The starting design was an antibody Fv directed at the sporulation protein YabP from Carboxydocella, possibly a single domain of it. All structures and binding changes described here came from prediction, not from the lab. Residues are numbered sequentially along each chain, without an antibody numbering scheme.

Target: MESKKTVTGQRLEVLNREEVIITGVEHVDSFDEQVISLKTNLGNLILKGEGLNITQLNMEEGKLVVQGYLYSLTYAETKGGKSKGIFDKLLK

Starting design: VH: QVQLQESGPGLVAPSQSLSITCTVSGFSLTKYLVNWVRQPPGKGLEWLGMIITEELANYNSALKSRLSISKDNSKSQVFLKMNSLHTDDTARYYCARDINGYLDYWGQGTTLTVSS VL: DIVLTQSPASLSASVGETVTITCRASGNIRGRLAWYQQKQGKSPQLLVYSASNLADGVPSRFSGSGSGTQYSLKINSLQPEDFGSYYCQHYFSLSWTFGGGTKLEIK

Structure prediction before any mutation:
Amino acid sequence: MESKKTVTGQRLEVLNREEVIITGVEHVDSFDEQVISLKTNLGNLILKGEGLNITQLNMEEGKLVVQGYLYSLTYAETKGGKSKGIFDKLLK
Amino acid sequence: QVQLQESGPGLVAPSQSLSITCTVSGFSLTKYLVNWVRQPPGKGLEWLGMIITEELANYNSALKSRLSISKDNSKSQVFLKMNSLHTDDTARYYCARDINGYLDYWGQGTTLTVSS
Amino acid sequence: DIVLTQSPASLSASVGETVTITCRASGNIRGRLAWYQQKQGKSPQLLVYSASNLADGVPSRFSGSGSGTQYSLKINSLQPEDFGSYYCQHYFSLSWTFGGGTKLEIK
Repeated sequence: MESKKTVTGQRLEVLNREEVIITGVEHVDSFDEQVISLKTNLGNLILKGEGLNITQLNMEEGKLVVQGYLYSLTYAETKGGKSKGIFDKLLK
Repeated sequence: QVQLQESGPGLVAPSQSLSITCTVSGFSLTKYLVNWVRQPPGKGLEWLGMIITEELANYNSALKSRLSISKDNSKSQVFLKMNSLHTDDTARYYCARDINGYLDYWGQGTTLTVSS
Repeated sequence: DIVLTQSPASLSASVGETVTITCRASGNIRGRLAWYQQKQGKSPQLLVYSASNLADGVPSRFSGSGSGTQYSLKINSLQPEDFGSYYCQHYFSLSWTFGGGTKLEIK
């Protein structure tokens, strides 16, 4: 029987809606207490919540830890050429 | 061995600016975050802020308009700048390593005196 | 901003006694609370994180507890090296704060 490693790329862990652990993070685009916007190896990722803060960032592993209270976690699709500066705000 | 060392001017006149450097060793600034904390003589600890990326920092909301925190990952250095100094800014200034929101290693601190 | 209120501001106790220090937050910090010890003339040292987890190398006579807005640090069977100042700190939201401190003195 062949044993094979199957985990590469990105993992998301949501712990009690109070801690989010994300791998595959390439860039933190912006953040405040309510919205965090990320580029990841699997697309843009938007976190919405209350009291959000980044408490760990390891760019060698692409690992990010966010603490606070999570409302939603959404992969954001972006259309080419259009202005998407308000995209995050529409995802209320 | 994890170490943090603060280095600053010691004495500065009111209305001038402060610049303090934190040099770290035993860990990489690309893996761990660093915070700044100060302690006025005979008083308690006051969190000043933290550097997240070379572009992003969080600040104490009451001091945000006067603070700037930056880092140079390749030099293992974190910088604290504070404008418009008052005598109330007299304190010992610490840098500390952040592990998931709490501070596990602290420097020895450097004293800033703001006096004419 | 969330304000942390520590009590008492100072406390006298003898070696061997058990003491409890409290930290009250002005809003729910969801267990994002740490405790630090600072001995005279030294830098602070981490004792407890996430309200109840002991940092590496911290003696088991220290324990943290609490949730929501109410937190405490208990020191069982005080030792001579335990005298000094104690601070709570929250790390909820973008602006973190410390409590005002508790000075623990030998009686």

The Fv lay across several strands of the target and their adjoining loops. Heavy Ile52 and Leu56 and light Leu94 gathered around target Phe31, while heavy Thr30 and Lys31 reached target Glu60. Heavy Asn100 and light Arg32 hydrogen-bonded to target Gln67, and light Arg30 formed a salt bridge with target Glu18. Binder residues are labelled heavy or light throughout.

## Heavy Y32R and L56F

Heavy Tyr32 grazed target Leu57, and heavy Leu56 packed against target Val28 and Phe31. The variant was predicted to be an impaired binder and was set aside. It could not be placed reliably on the target. A larger ring may have crowded the hydrophobic patch, although the new charge could equally have been responsible.

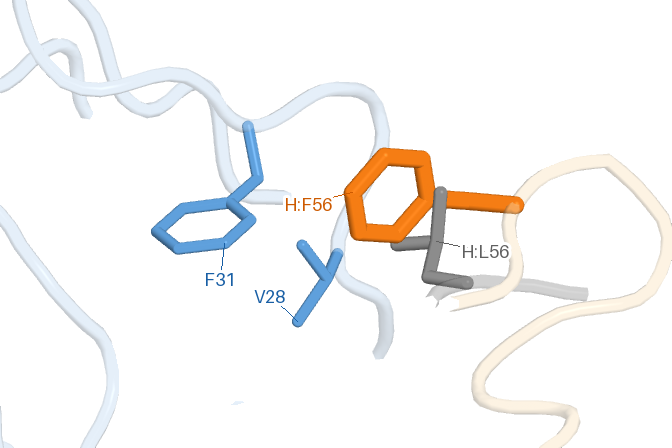
Heavy L56F beside target Val28 and Phe31, with the old side chain gray, the new one orange and target residues blue. Each close-up shows one of several predicted models, with close polar atoms joined by dashes; the text follows the consensus of the predictions, so the two can differ.

## Light R30V and S93F

Besides its salt bridge, light Arg30 touched target Tyr69. Light Ser93 lay against target Glu33 and Gly51, with a backbone hydrogen bond to target Asn53. These mutations gave a poorer predicted binder than the parent sequence, with no dependable binding geometry. Valine cannot pair with a carboxylate, and phenylalanine may have been too bulky so near the target backbone.

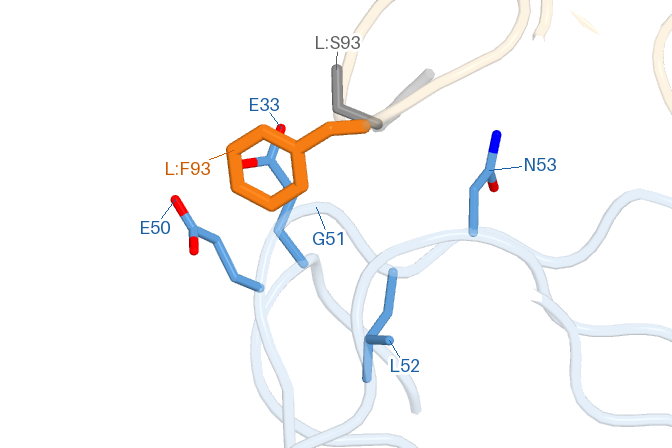
Light S93F laid onto the parent's pose, near target Glu33, Gly51 and Asn53.

## Heavy N58T and light R32M

Heavy Asn58 touched target Phe31 and hydrogen-bonded to target Asn53. Light Arg32 bonded to target Gln67 and the backbone of target Glu18. Predicted affinity moved downward, and the variant's placement was uncertain. Methionine lacks arginine's hydrogen-bond donors and threonine reaches less far than asparagine, so either could have broken a polar link.

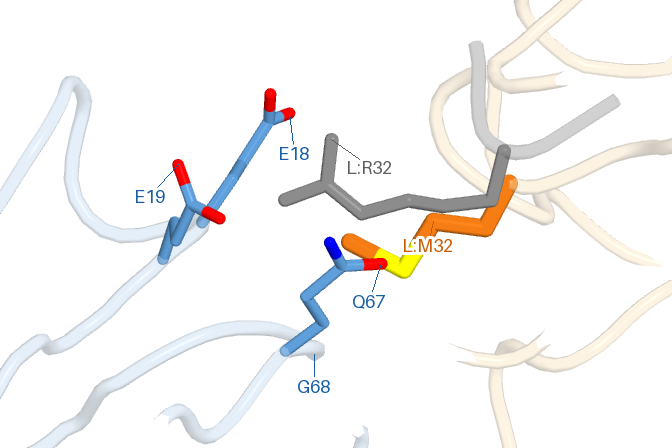
Light R32M near target Glu18, Glu19, Gln67 and Gly68.

## Heavy Y32F and L56Q

These mutations replaced heavy Tyr32, at the fringe near target Leu57, and heavy Leu56, on target Val28 and Phe31. Modelled affinity worsened, and no reliable complex emerged. A polar amide on a hydrophobic patch seemed the likelier cause, though the missing tyrosine hydroxyl was not tested separately.

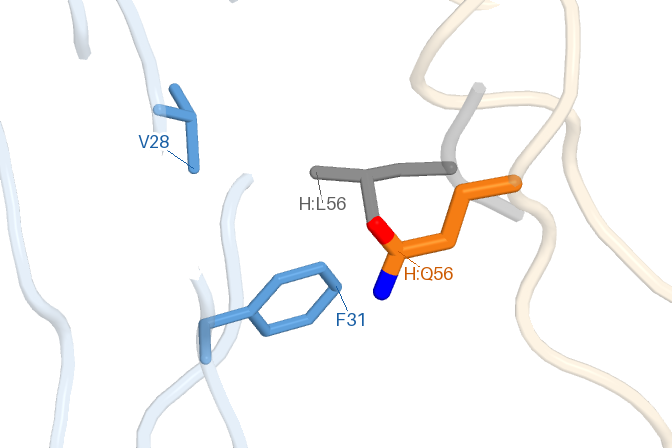
Heavy L56Q laid onto the parent's pose, beside target Val28 and Phe31.

## Heavy N100K and light S93G

Heavy Asn100 hydrogen-bonded to target Glu19, Thr55 and Gln67, and light Ser93 rested on target Glu33 and Gly51. The prediction was an improved binder, which became the parent sequence. Heavy Lys100 traded those bonds for a salt bridge with target Glu19. Light Gly93 kept the bond to target Asn53 and added a backbone-to-backbone bond with target Gly51, while light Arg30 now paired with target Glu50. Charge pairing and a closer backbone approach may both have helped.

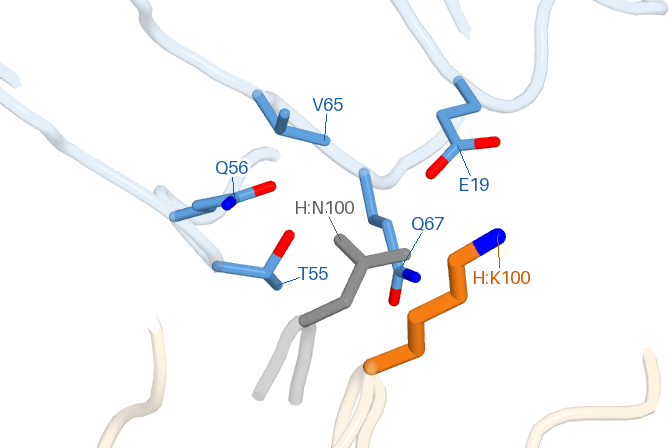
Heavy N100K near target Glu19, Thr55 and Gln67.

## Heavy T30V and light R30K

Heavy Thr30 now only brushed target Leu57 and Asn58, whereas light Arg30 bridged to target Glu50 and packed on target Tyr69. The variant was predicted to bind far more poorly than the parent sequence and had no trustworthy pose. Lysine keeps the charge but lacks arginine's reach and flat guanidinium group, which may have mattered more than the peripheral valine.

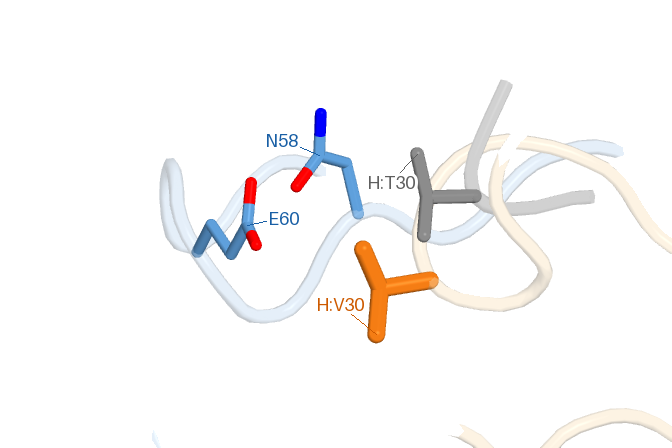
Heavy T30V near target Asn58 and Glu60.

## Heavy L33A and light F92W

Heavy Leu33 packed against target Thr55, and light Phe92 covered target Glu50, Gly51 and Gly68. Expected affinity moved upward, and both mutations were carried forward. Light Trp92 covered the same residues, while heavy Ala33 scarcely reached target Thr55. Elsewhere, heavy Lys31 gained a salt bridge with target Glu61, and heavy Leu56 met target Ile54. Glycines leave backbone exposed, which may suit a broad ring, and the alanine may have let the heavy chain settle.

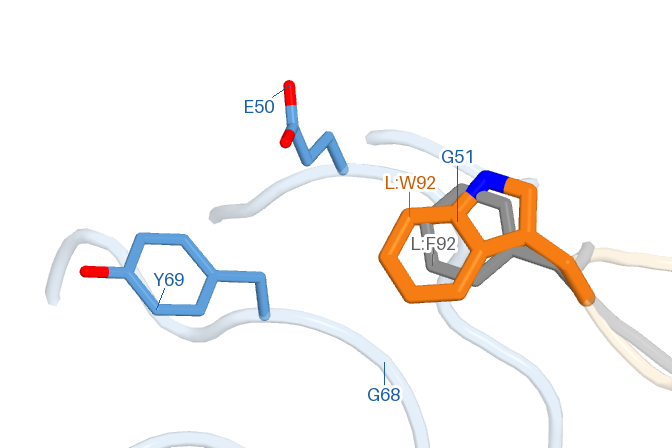
Light F92W over target Glu50, Gly51, Gly68 and Tyr69.

## Heavy T53N and light R32L

Heavy Thr53 lay against target Leu57. Light Arg32 formed a salt bridge with target Glu18 and bonded to the backbones of target Glu18 and Gly68. Computed affinity worsened sharply, and the variant could not be positioned with confidence. Leucine can make none of the arginine's polar contacts, which made it the likelier cause.

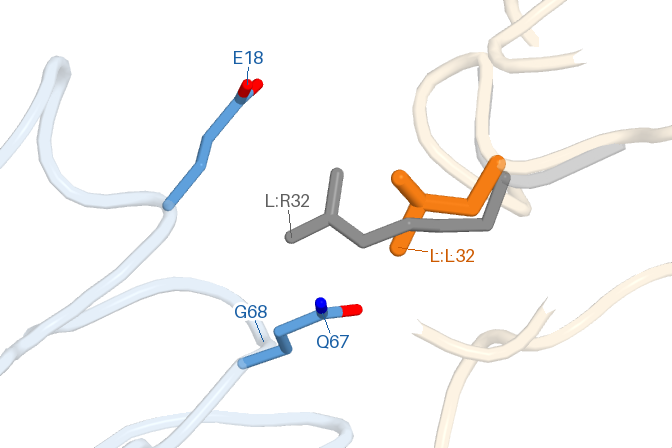
Light R32L laid onto the parent's pose, near target Glu18, Gln67 and Gly68.

## Heavy A33Q and I52F

Heavy Ala33 skimmed target Thr55, and heavy Ile52 packed on target Gln56. The model indicated an impaired binder, so the parent sequence stayed. Heavy Phe52 reached target Phe31 and Ile54, but heavy Gln33 made only glancing contacts. Heavy Lys31 lost its salt bridge, and heavy Lys100 lost a backbone bond to target Gln67. The added bulk may have displaced neighbouring loops.

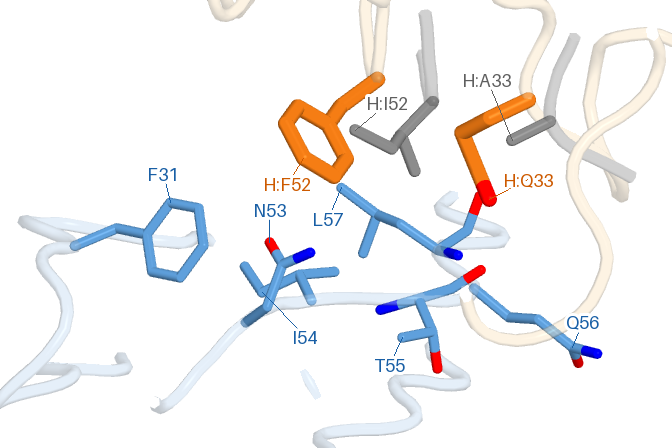
Heavy I52F and A33Q near target Phe31 and the strand from Asn53 to Leu57.

## Heavy D98V and light Y91V

Heavy Asp98 had no consistent target contact, and light Tyr91 only grazed target Gln67. This pair gave a better predicted binder and became the parent sequence. Neither valine touched the target steadily. Light Arg32 gained a hydrogen bond to target Gln67 and light Trp96 met target Thr55, although the salt bridges to target Glu18 and Glu19 disappeared. The benefit was probably indirect, perhaps from reshaped loops or one less negative charge near an acidic surface.

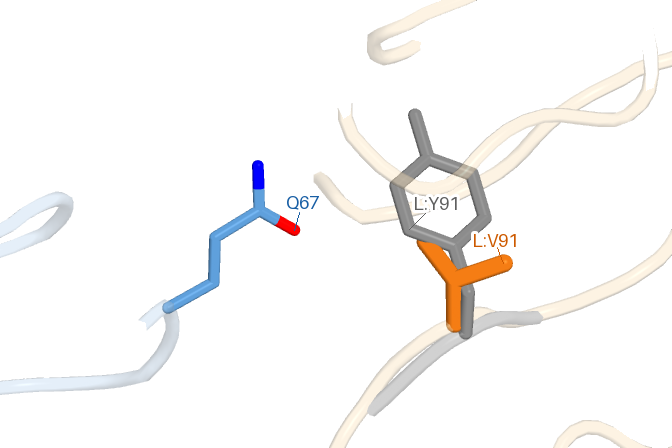
Light Y91V near target Gln67.

## Heavy I52F and G101K

Heavy Ile52 packed against target Gln56 and Leu57, and heavy Gly101 lightly touched target Gln67. Predicted affinity fell steeply, leaving no credible arrangement of the complex. Both mutations added bulk, and replacing glycine may also have restricted the shape of the third heavy loop.

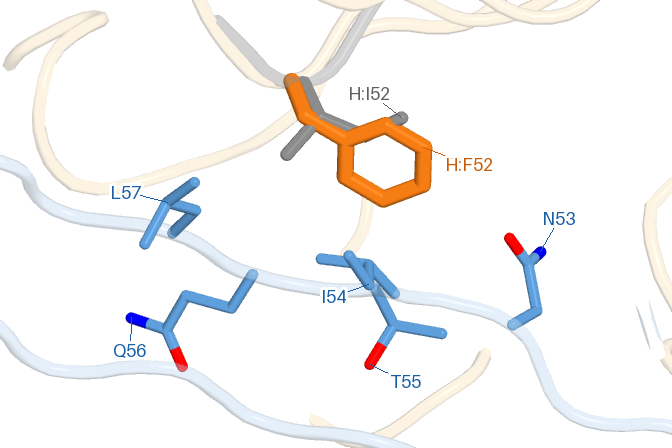
Heavy I52F laid onto the parent's pose, along target Asn53 to Leu57.

## Heavy K31P and T53N

Heavy Lys31 made a backbone hydrogen bond to target Gln56, and heavy Thr53 rested on target Leu57. Modelled affinity improved, and both mutations were retained. Heavy Pro31 kept the bond and added packing on target Gln56, while heavy Asn53 still touched target Leu57. Heavy Ile52 shifted onto target Phe31, and heavy Leu56 onto target Val28. Proline may have steadied its loop. The tolerance of heavy T53N here suggested that light R32L had caused the earlier loss.

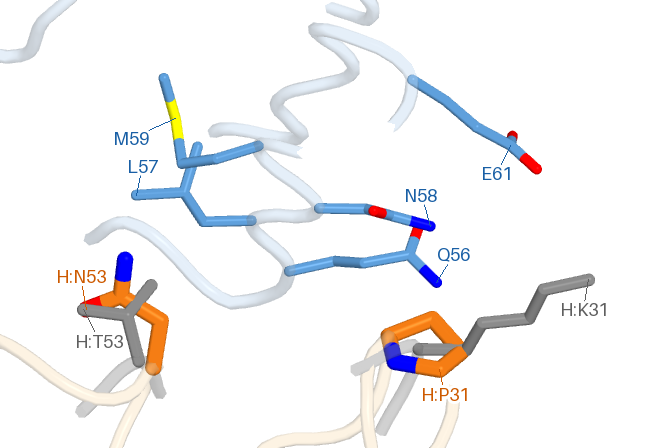
Heavy K31P and T53N near target Gln56, Leu57 and Asn58.

## Heavy L56Q and light L94V

Heavy Leu56 covered target Val28 and Phe31, and light Leu94 packed on target Phe31, Asp32, Glu33 and Asn53. The variant was predicted to be impaired and was not kept. Heavy Gln56 lost target Val28, and the shorter light Val94 lost target Asp32. Both still touched target Phe31, but probably buried the region less effectively than two leucines.

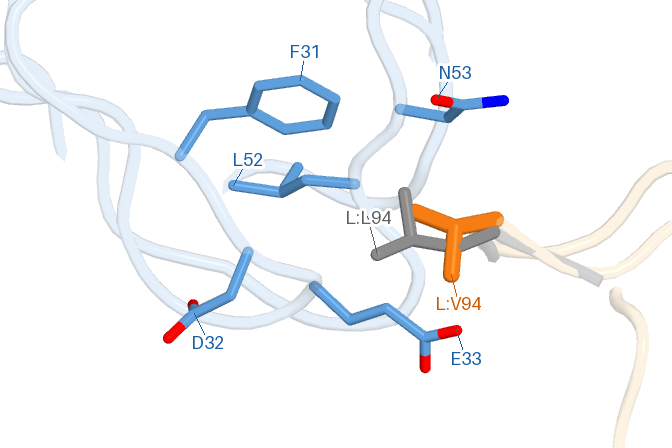
Light L94V beside target Phe31, Asp32, Glu33 and Asn53.

## Heavy T30N and P31L

Heavy Thr30 brushed target Leu57, Asn58 and Glu60, while heavy Pro31 packed on and bonded to target Gln56. The mutations made a poorer predicted binder than the parent sequence. Heavy Asn30 grazed only target Asn58, and heavy Leu31 kept the backbone bond without the packing. Heavy Ile52 and Leu56 slipped off target Phe31 and Val28 respectively, consistent with proline having helped position the heavy chain.

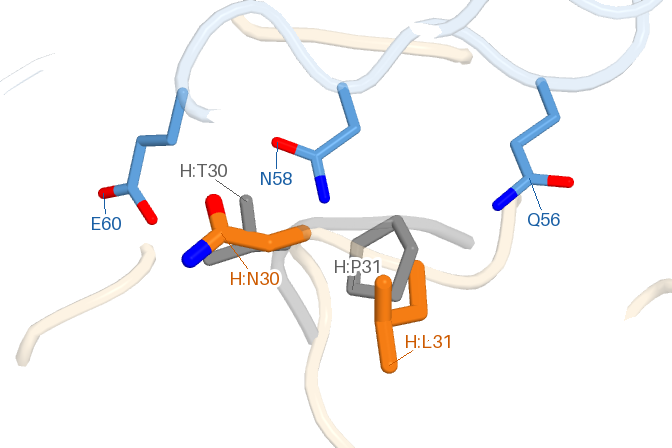
Heavy P31L and T30N near target Gln56, Asn58 and Glu60.

## Heavy I52F and light R30K

Heavy Ile52 packed on target Phe31 and Ile54, and light Arg30 engaged target Glu50 and Tyr69. Expected affinity dropped greatly. Heavy Phe52 added contact with target Asn53, but heavy Asn58 lost its hydrogen bond to that residue. Light Lys30 kept target Tyr69 without forming the salt bridge. New contacts from heavy Pro31 and light Trp92 apparently could not offset these polar losses.

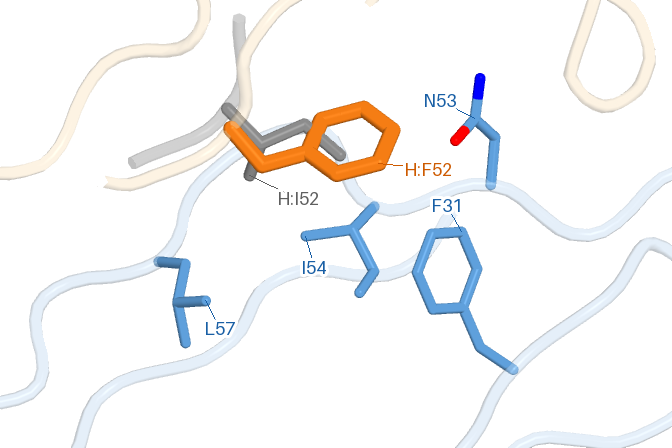
Heavy I52F among target Phe31, Asn53, Ile54 and Leu57.

## Heavy P31I and light R32T

Heavy Pro31 sat on target Gln56, and light Arg32 bonded to target Gln67 and the backbones of target Glu18 and Gly68. Computed affinity worsened. Heavy Ile31 lost the backbone bond, and light Thr32, presumably too short, made no lasting contact. Heavy Ile52 and Leu56 again left target Phe31 and Val28, as they had when leucine replaced the proline.

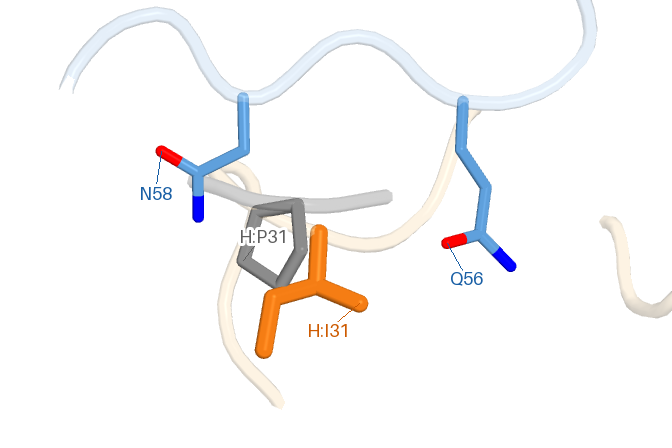
Heavy P31I near target Gln56 and Asn58.

## Light R32N and W92H

Light Arg32 linked target Glu18, Gln67 and Gly68, and light Trp92 covered target Glu50, Gly51 and Gly68. The prediction was a severely impaired binder with no convincing pose. Asparagine probably could not span the arginine's partners, and histidine offered a smaller, more polar ring. Their separate effects were unresolved.

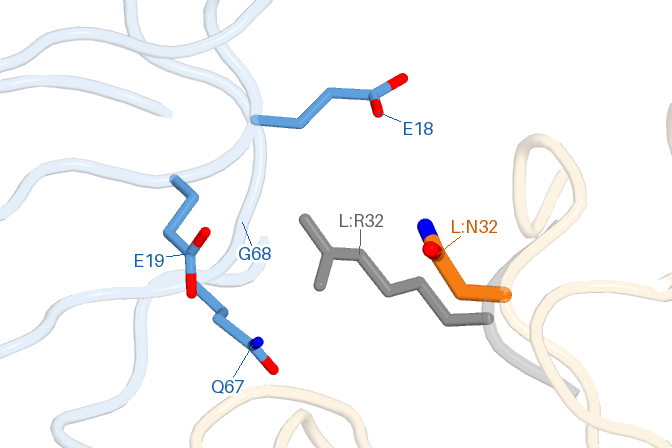
Light R32N laid onto the parent's pose, near target Glu18, Glu19, Gln67 and Gly68.

## What the target favored

The best design carried heavy K31P, L33A, T53N, D98V and N100K with light Y91V, F92W and S93G. It was predicted to bind far better than the start, through a confidently modelled interface.

Final design: VH: QVQLQESGPGLVAPSQSLSITCTVSGFSLTPYAVNWVRQPPGKGLEWLGMIINEELANYNSALKSRLSISKDNSKSQVFLKMNSLHTDDTARYYCARVIKGYLDYWGQGTTLTVSS VL: DIVLTQSPASLSASVGETVTITCRASGNIRGRLAWYQQKQGKSPQLLVYSASNLADGVPSRFSGSGSGTQYSLKINSLQPEDFGSYYCQHVWGLSWTFGGGTKLEIK

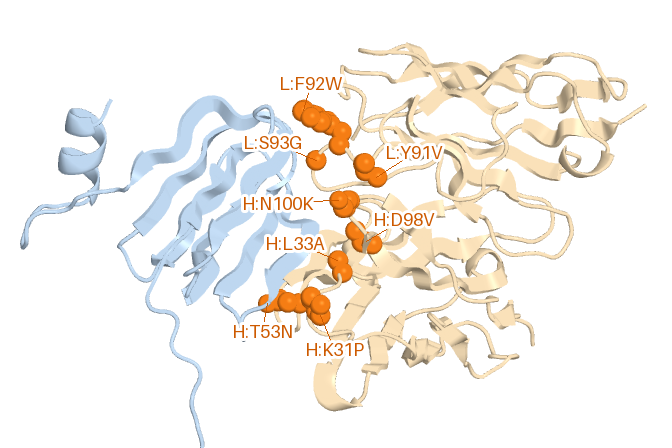
The final complex, with the target pale blue, the binder pale orange and side chains that differ from the start as orange spheres.

Because mutations came in pairs, preferences at single positions remain inferences. The predictions favored aliphatic side chains around target Phe31, supplied by heavy Ile52, heavy Leu56 and light Leu94. On the acidic side they favored two arginines: light Arg30 for target Glu50 and Tyr69, and light Arg32 for target Gln67 and the nearby backbone. Target Gly51 suited the broad ring of light Trp92 beside the close backbone approach of light Gly93. Heavy Pro31 on target Gln56, heavy Asn58 bonded to target Asn53, and the backbone bond from heavy Lys100 to target Gln67 secured the heavy chain, with a small residue at heavy 33.

The predictions disfavored every variant that replaced either light-chain arginine, even with lysine at light 30. They likewise argued against phenylalanine at heavy 52 or light 93, aromatic or polar replacements for heavy Leu56, and exchanging heavy Pro31 for a branched side chain.